# A helical minibinder against bacterial tRNA-specific adenosine deaminase

A phenylalanine in a serine-rich loop was the most distinctive residue of the binding site on bacterial tRNA-specific adenosine deaminase. Its aromatic ring offered a nonpolar surface on a site otherwise rich in charged and polar side chains. The starting design was a 68-residue minibinder with two helices.

Target sequence: MMDQEADIAAKEQKLSFSSGNSHSDWMKHALRLAENAFSEGEVPVGAIVVKDNRIIGRGYNQRERLNDPTAHAEIIAITAASGTLDDWRLDGCSLYVTKEPCSMCAGAVINSRISELIFGAYDDKKGCCGSLYQLCGDKRLDSRTAVKGGVEEQQCTAILQEFFQSQRS

Starting binder sequence: SEKLKKRLLKRLNRQFAAFKKQALKNFKEDYSKASKGDKKQVVKDTALIMEINYEKFLEKAQAILELQ

The predicted pose of the binder on its target:
Amino acid sequence: MMDQEADIAAKEQKLSFSSGNSHSDWMKHALRLAENAFSEGEVPVGAIVVKDNRIIGRGYNQRERLNDPTAHAEIIAITAASGTLDDWRLDGCSLYVTKEPCSMCAGAVINSRISELIFGAYDDKKGCCGSLYQLCGDKRLDSRTAVKGGVEEQQCTAILQEFFQSQRS
Amino acid sequence: SEKLKKRLLKRLNRQFAAFKKQALKNFKEDYSKASKGDKKQVVKDTALIMEINYEKFLEKAQAILELQ
């Protein structure tokens, strides 16, 4: 009796519409921003900050365009999200970025208290959220950020590879 | 059962309509607050949100239609 009722409820719930986005769905938004960077001749990295199923901050790599070595997708997205919330604290927010954060951006994630970091392509040369180091989630840095890499990894890697191939003459 | 399919499809349609209404409200707010340079991105984000959720809606509708 109870097992049958749970099975029926689960089936009806499975057939119900839910507008909640998966990590993969959100990463597609970040990939669209990476395409903006690509079209401007920048290394194609895109980022969004999400809270309560809404995008509250957006960024893509603009280092060359702005002549700013800190104008990474993550920094721009975090700054925008803080402006949207009128608050430097981003607890309860998730950051989606198409490439593994470097040391600077990992530090920004820690400082902003972002609850969740989701990234696509690993960066074995400069990545500090799983490759060279695991800065986010390190309790010695007062970080409790949950980290998940490899989301939409093939597409995130492909846009980077396409960009570097396009830079060869 | 046809009665179950009809009930579930009617519920699904109401849920998706509610989603569309909220998405439009969110879009209007985001668009009005966006700087001139960001308005294009707000439009693109909204279009992607609609595409993803329409695909989810179609998947659920197909699953309902395949019920015994």
């Amino acid at each position: 009796m109870m097992d049958q009722e749970a099975d029926i409820a689960a089936k009806e719930q499975k057939l119900s519409f839910s507008s909640g986005n998966s990590h993969s769905d959100w990463m597609k938004h970040a990939l669209r921003l990476a395409e903006n960077a690509f079209s401007e001749g920048e290394v194609p990295v895109g980022a969004i900050v999400v809270k309560d199923n809404r995008i509250i901050g957006r960024g893509y790599n603009q280092r060359e365009r702005l002549n700013d070595p800190t104008a990474h997708a993550e920094i721009i997205a975090i700054t925008a999200a803080s402006g949207t919330l009128d608050d430097w604290r981003l607890d309860g927010c998730s950051l989606y970025v198409t490439k593994e954060p470097c040391s600077m951006c990992a530090g920004a994630v820690i400082n902003s208290r972002i609850s969740e970091l989701i990234f696509g392509a690993y960066d074995d040369k400069k990545g500090c959220c799983g490759s060279l180091y695991q800065l986010c989630g390190d309790k010695r840095l007062d970080s409790r950020t949950a980290v998940k890499g490899g989301v939409e990894e093939q597409q995130c890697t492909a846009i980077l590879q396409e960009f570097f191939q396009s830079q060869r003459s | 059962s046809e009665k179950l399919k009809k009930r579930l499809l009617k519920r699904l349609n109401r849920q998706f309509a509610a989603f569309k209404k909220q998405a439009l409200k969110n879009f209007k707010e985001d668009y009005s607050k966006a700087s001139k340079g960001d308005k294009k991105q707000v439009v693109k984000d909204t279009a992607l949100i609609m595409e993803i959720n329409y695909e989810k809606f179609l998947e659920k509708a197909q699953a309902i239609l395949e019920l015994q």

All structures and binding changes were computed rather than measured, reflecting how a structure prediction model judged each variant's interface.

At the start, both binder helices gathered around target F17. Helix 1 also formed salt bridges with target E12 and R54, while helix 2 lay along the target helix bearing D25, K28, H29 and R32. Each variant was made by replacing binder residues in the best design so far, and was compared with that design.

## The F17 loop and its flanking helices

Variant 1 changed L to W at position 48, N to L at position 53 and A to M at position 63, all in helix 2. It ranked far worse. Binder L48 had rested against target K28, H29 and R32, binder N53 against target F17, and binder A63 had grazed target L15. The variant could not be placed reliably, so its contacts were unknown. Tryptophan may have been too bulky for the leucine's place, but its effect was not isolated.

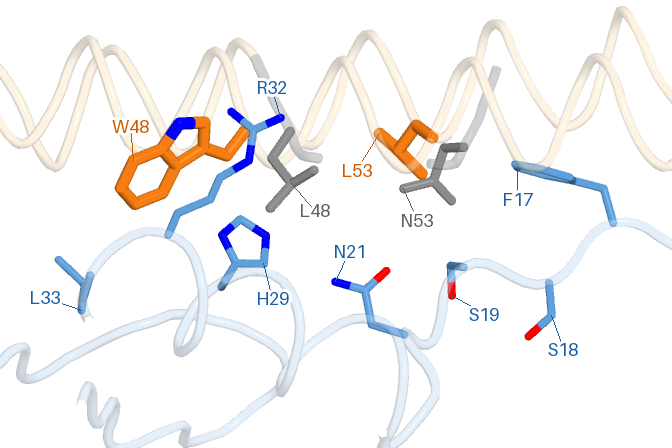
L to W at position 48 and N to L at position 53 near target F17, N21, H29 and R32, with old side chains gray, new ones orange and target residues blue. Only one of the repeated predictions is pictured each time, with dashes for its possible hydrogen bonds; the text counts only contacts that most of the models share.

Variant 2 combined V to E at position 42 with N to M at position 53 and was a poorer predicted binder. Binder E42 formed a salt bridge with target R58, which valine had hardly reached, and methionine kept the contact with target F17 while adding N21. However, binder Q41 lost target L33 and N36, and binder D45 lost its hydrogen bond to target H29. These losses may have outweighed the new charge pair.

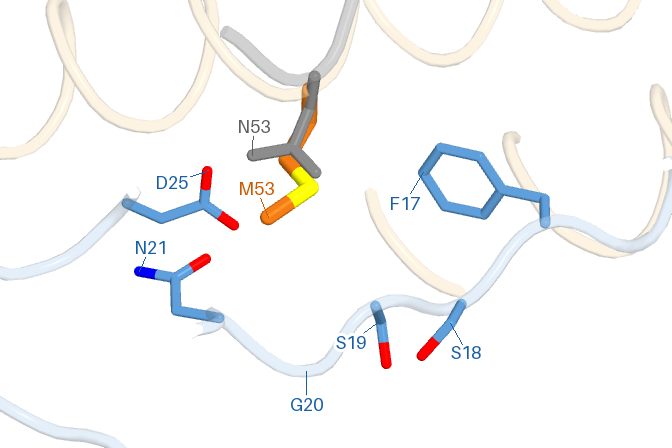
N to M at position 53, with target F17, N21 and D25.

Variant 3 carried R to N at position 11, L to Y at position 24 and K to I at position 60. Together they were predicted to destabilize the complex. The shorter side chain at position 11 lost a hydrogen bond to the backbone of target E12, and nearby binder Q15 lost one to target S16. Isoleucine gave up lysine's bond to the target K14 backbone and lay against target L15 and F17. Position 24 made no lasting contact in either form, so the lost hydrogen bonds seemed the likelier cause.

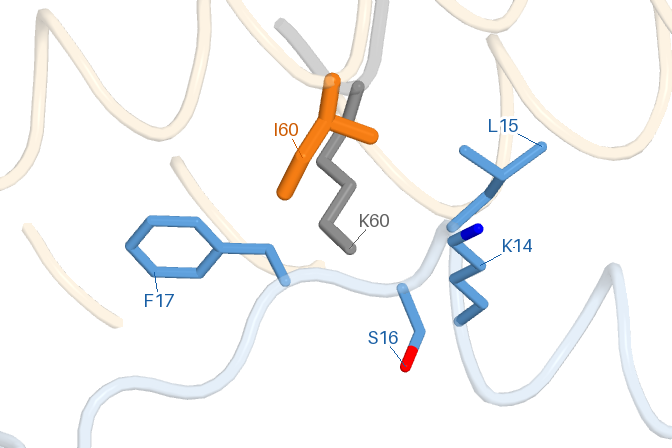
K to I at position 60, beside target K14, L15, S16 and F17.

Variant 4, with F to Y at position 19 and L to S at position 48, ranked worse. Tyrosine kept phenylalanine's contacts with target F17 and S19. Serine hydrogen-bonded to target R32 but gave up leucine's packing across K28, H29 and R32. Lysine and arginine have long hydrocarbon stems, so this basic patch plausibly gained more from nonpolar cover than from a small polar partner.

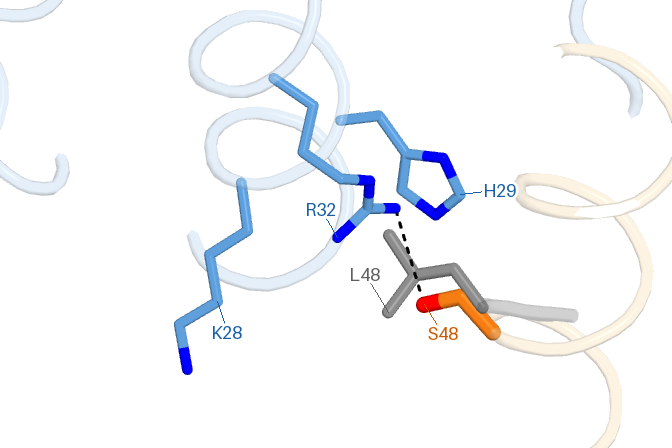
L to S at position 48, facing target K28, H29 and R32.

## Target R32 and the helix bearing L15

Variant 5 changed Q to D at position 41, I to Y at position 49 and K to I at position 60. It was a better predicted binder, and all three replacements were carried forward. Position 41 exchanged contacts with target L33, N36 and R58 for a salt bridge with target R32. Position 49 moved from target H29 to N21, and binder I60 settled against target K11, E12 and L15. The binder shifted, bringing its R7 and L8 to target E5 and taking its L12 off target F17. Charge pairing and nonpolar packing may both have helped, although the same isoleucine had appeared in the poorer variant 3.

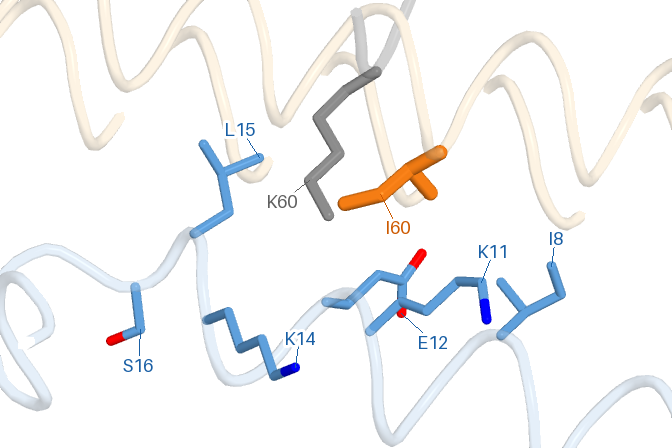
K to I at position 60, among target K11, E12, K14 and L15.

Variant 6 paired L to W at position 48 with I to D at position 60 and was predicted to destabilize the complex greatly. Tryptophan lay against target K28, H29 and R32. Aspartate left target K11 and E12 and hydrogen-bonded to the backbone of target S16, F17 and S18. The binder moved, and its D41 lost the salt bridge with target R32. The new bonds may not have repaid that loss and the cost of removing water from a carboxylate.

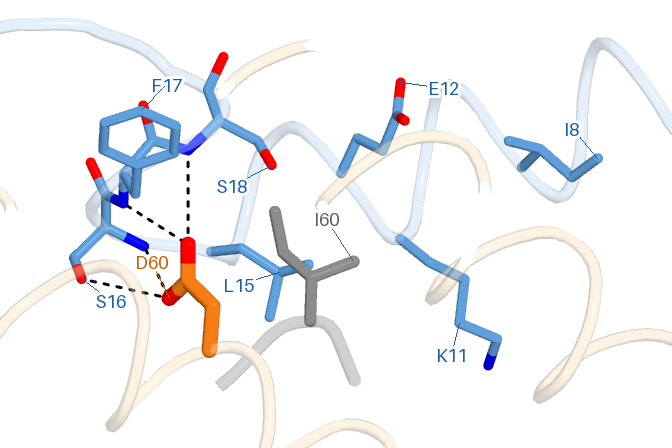
I to D at position 60, with target L15, S16, F17 and S18.

Variant 7 introduced D to Q at position 41, V to Q at position 42 and K to H at position 56, and it ranked worse. Binder Q41 returned to target L33, N36 and R58 at the expense of the R32 salt bridge, while binder Q42 hydrogen-bonded to target R58. Histidine touched target L15 but lost lysine's bond to the target K14 backbone and reduced the salt bridge with target D25 to a hydrogen bond. Neutral contacts appeared to be weak substitutes for these charge pairs.

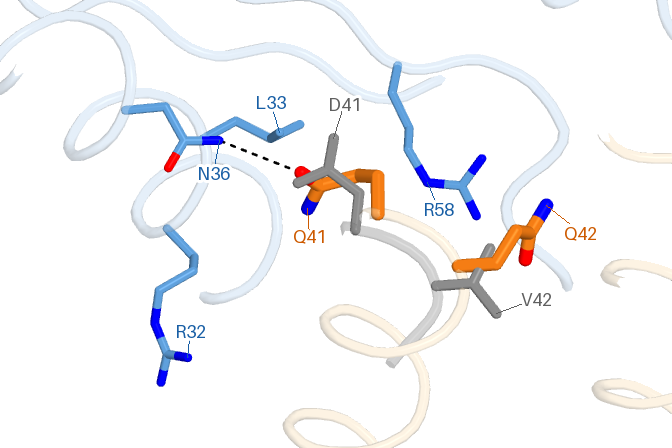
D to Q at position 41 and V to Q at position 42, near target R32, L33, N36 and R58.

Variant 8 changed R to A at position 11 and F to W at position 57, leaving predicted binding about the same. Alanine gave up salt bridges with target E5 and E12. Tryptophan reached target F17, whereas phenylalanine had only brushed L15. As the binder shifted, its R7 switched from target E5 to E12, so gains may have offset losses. Neither replacement was kept.

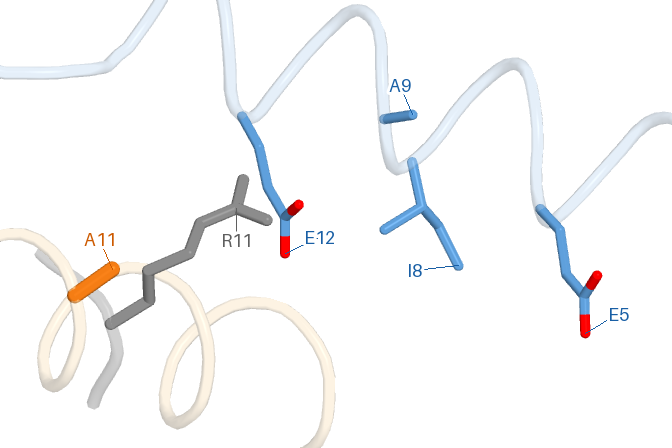
R to A at position 11, opposite target E5, I8 and E12.

## Around target N21 and R54

Variant 9 combined F to I at position 16, D to G at position 30 and Y to K at position 49. It was a far poorer predicted binder, with no dependable placement on the target. Binder F16 had lacked a stable contact, but binder D30 had paired with target R54 and binder Y49 had leaned on target N21. Glycine removed a charge partner and may have loosened helix 1, while lysine brought positive charge toward an already basic surface.

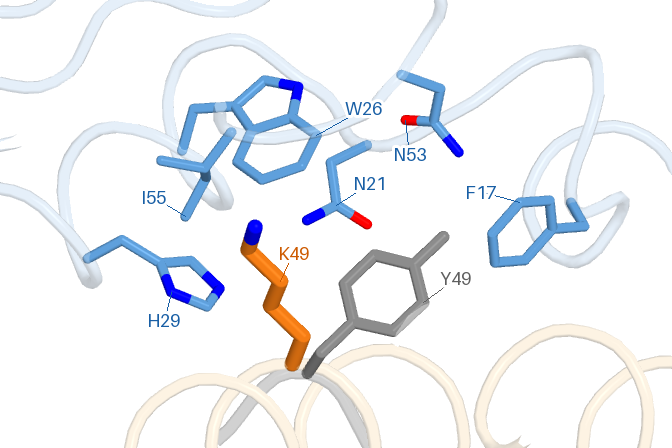
Y to K at position 49, overlaid on the earlier design's pose, with target N21, W26, H29 and N53.

Variant 10, carrying K to L at position 20 and N to Q at position 53, ranked about level and was not retained. Position 20 stayed clear of steady contact. The longer glutamine hydrogen-bonded to target N21 and the backbone of target S16, where asparagine had made only glancing contacts. These added bonds did not explain the unchanged ranking.

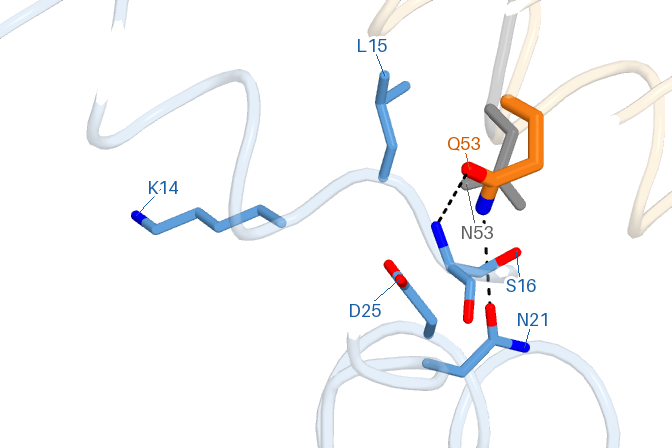
N to Q at position 53, near target L15, S16 and N21.

## Where the binder met the target helices

Variant 11 changed L to Y at both positions 8 and 48 and was predicted to destabilize the complex. Binder Y8 kept contact with target E5, added a hydrogen bond to it and reached target I8, but binder R7 lost its salt bridge with that glutamate. Binder Y48 met target K28 and H29, as leucine had. Either the lost charge pair or a less suitable shape at position 48 could have been responsible.

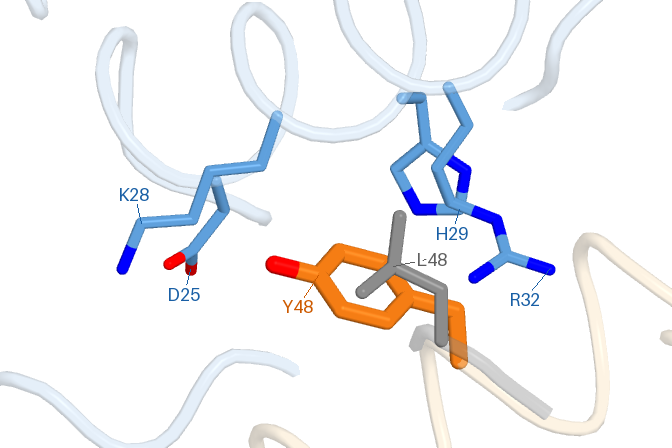
L to Y at position 48, with target D25, K28, H29 and R32.

Variant 12 carried D to Y at position 41, I to D at position 52 and K to H at position 56. It ranked far worse. Tyrosine contacted target L33, N36 and R58, and histidine touched target L15, but the salt bridges from these positions to target R32 and D25 were gone. Binder I52 had covered target D25 and K28, whereas aspartate held no steady contact, perhaps because target D25 repelled it.

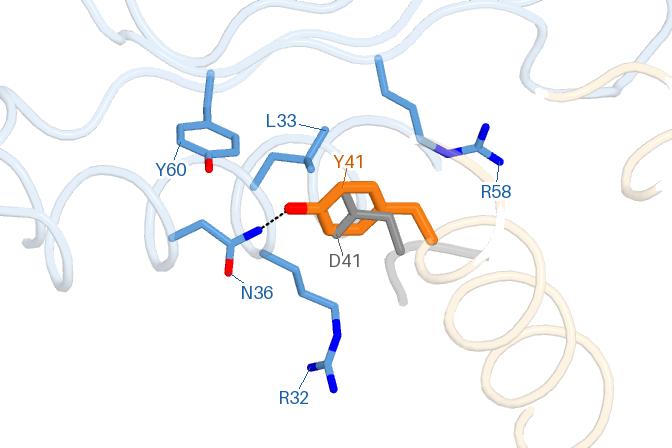
D to Y at position 41, beside target R32, L33, N36 and R58.

Variant 13 introduced L to N at position 8, L to D at position 48 and I to N at position 60, giving a much poorer predicted binder. Binder L8 had rested on target E5, binder L48 on target K28 and H29, and binder I60 on target K11, E12 and L15. With all three made polar, no reliable arrangement emerged, suggesting that their combined nonpolar packing helped seat the binder.

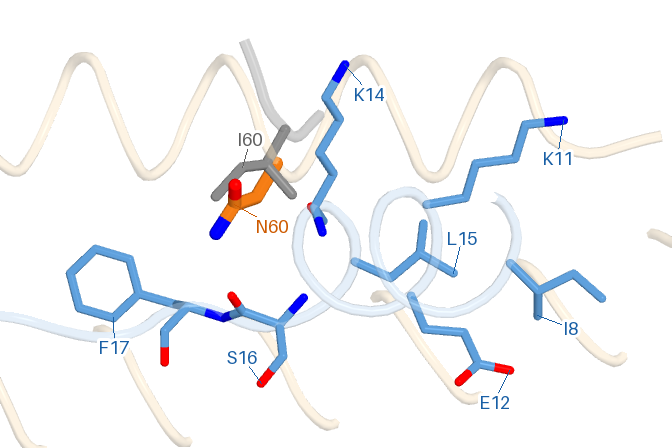
I to N at position 60, with target K11, E12 and L15.

Variant 14 changed A to I at position 47 and A to E at position 63. The pair was predicted to stabilize the complex, and the variant became the best design so far. Position 47 had no steady target contact before or after. Binder A63 had touched target K11, whereas glutamate lay against target L15 without forming a salt bridge. The binder shifted, moving its R7 and L8 from target E5 to E12. The local contacts did not explain the gain well, and it may have come from this repositioning.

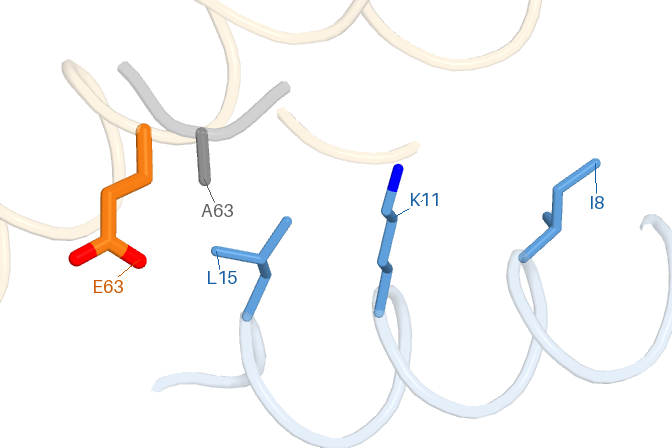
A to E at position 63, near target I8, K11 and L15.

## Binder surfaces beyond the interface

Variant 15 combined S to D at position 1, L to Y at position 24 and Q to K at position 62, and it ranked about the same. None of these positions, at the chain's start and in helices 1 and 2 respectively, engaged the target in either form. That probably explained their tolerance, and the replacements were not kept.

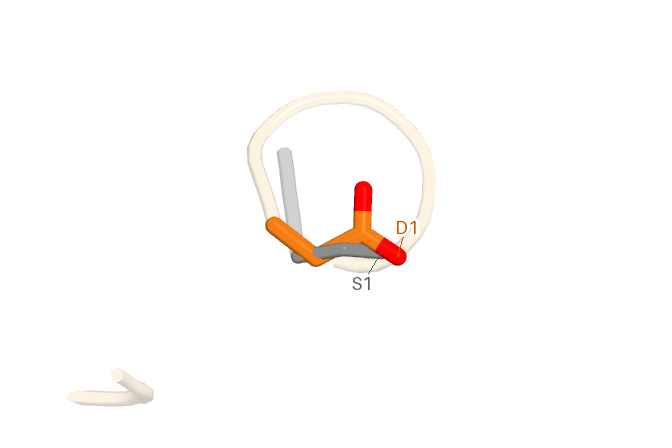
S to D at position 1, with no target residue near enough to draw.

Variant 16 changed K to E at position 3 and K to F at position 20, with essentially no change in predicted binding. Both helix 1 positions lacked persistent target contacts before and after, so the reversed charge and the new ring apparently found no partner. The best design so far was retained.

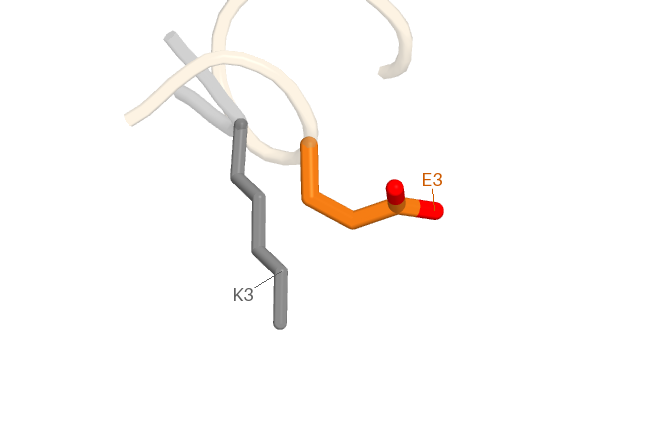
K to E at position 3, with no target residue within drawing range.

## The target surface from D25 to R32

Variant 17 paired L to D at position 48 with F to D at position 57 and ranked far worse. Binder L48 had covered target K28, H29 and R32, and binder F57 had met target F17. The variant's position on the target was uncertain. Although aspartate might seem to suit a basic patch, charge apparently could not make up for the nonpolar surface removed at these two positions.

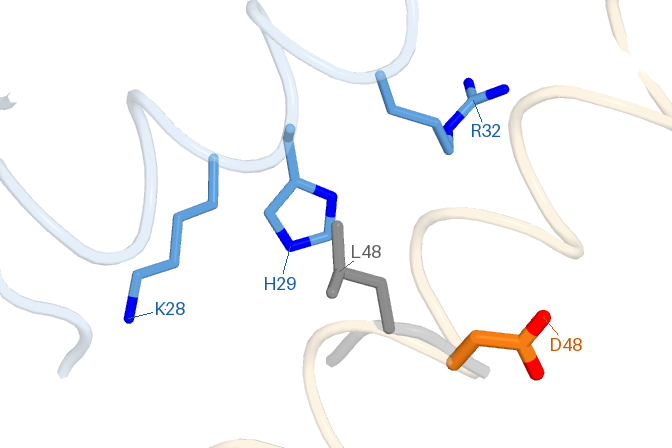
L to D at position 48, overlaid on the earlier design's pose, with target K28, H29 and R32.

Variant 18 changed I to R at position 52 and K to Y at position 56 and was predicted to destabilize the complex severely. Isoleucine had lain across target D25 and K28, and lysine had formed a salt bridge with target D25. No trustworthy placement was obtained. Tyrosine could not supply lysine's charge, and arginine may have been unfavorable beside target K28.

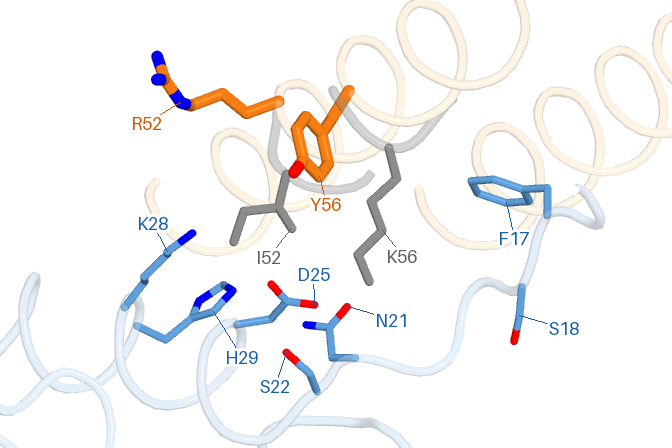
I to R at position 52 and K to Y at position 56, overlaid on the earlier design's pose, near target N21, D25 and K28.

## The whole interface

Variant 14 was the best design overall and a far better predicted binder than the start. It carried D41, Y49 and I60 from variant 5, together with I47 and E63, and its interface was predicted with confidence.

Final binder sequence: SEKLKKRLLKRLNRQFAAFKKQALKNFKEDYSKASKGDKKDVVKDTILYMEINYEKFLEIAQEILELQ

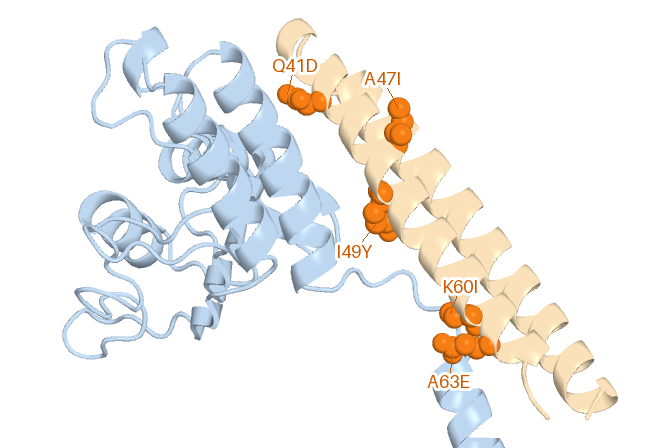
The final complex, with the target pale blue, the binder pale orange and side chains that differ from the start as orange spheres.

The predictions favored nonpolar cover for target F17 and L15. Binder F16, F19, F57 and I60 surrounded the ring, while binder I60, E63, I64 and L67 lay against the leucine. Polar groups secured the neighboring loops: binder Q15 hydrogen-bonded to target S16 and the F17 backbone, binder N53 to target N21, and binder Y49 to the target's own N53.

Along the target helix from D25 to R32, the favored side chains were medium-sized and aliphatic, namely binder L48 and I52, with complementary charges on either side. Binder D41 and D45 paired with target R32, the latter also with target R58, and binder K56 paired with target D25. On helix 1, binder E29 and D30 met target R54, and binder R7 met target E12.

The predictions disfavored every variant that put an aromatic or small polar residue at position 48, a charge at position 52, or aspartate or asparagine at position 60, as well as those that removed the charge of binder D41 or K56. Because replacements always came in groups, these preferences remained inferences. Overall, the predictions favored keeping aliphatic packing and its flanking salt bridges over trading either for extra hydrogen bonds.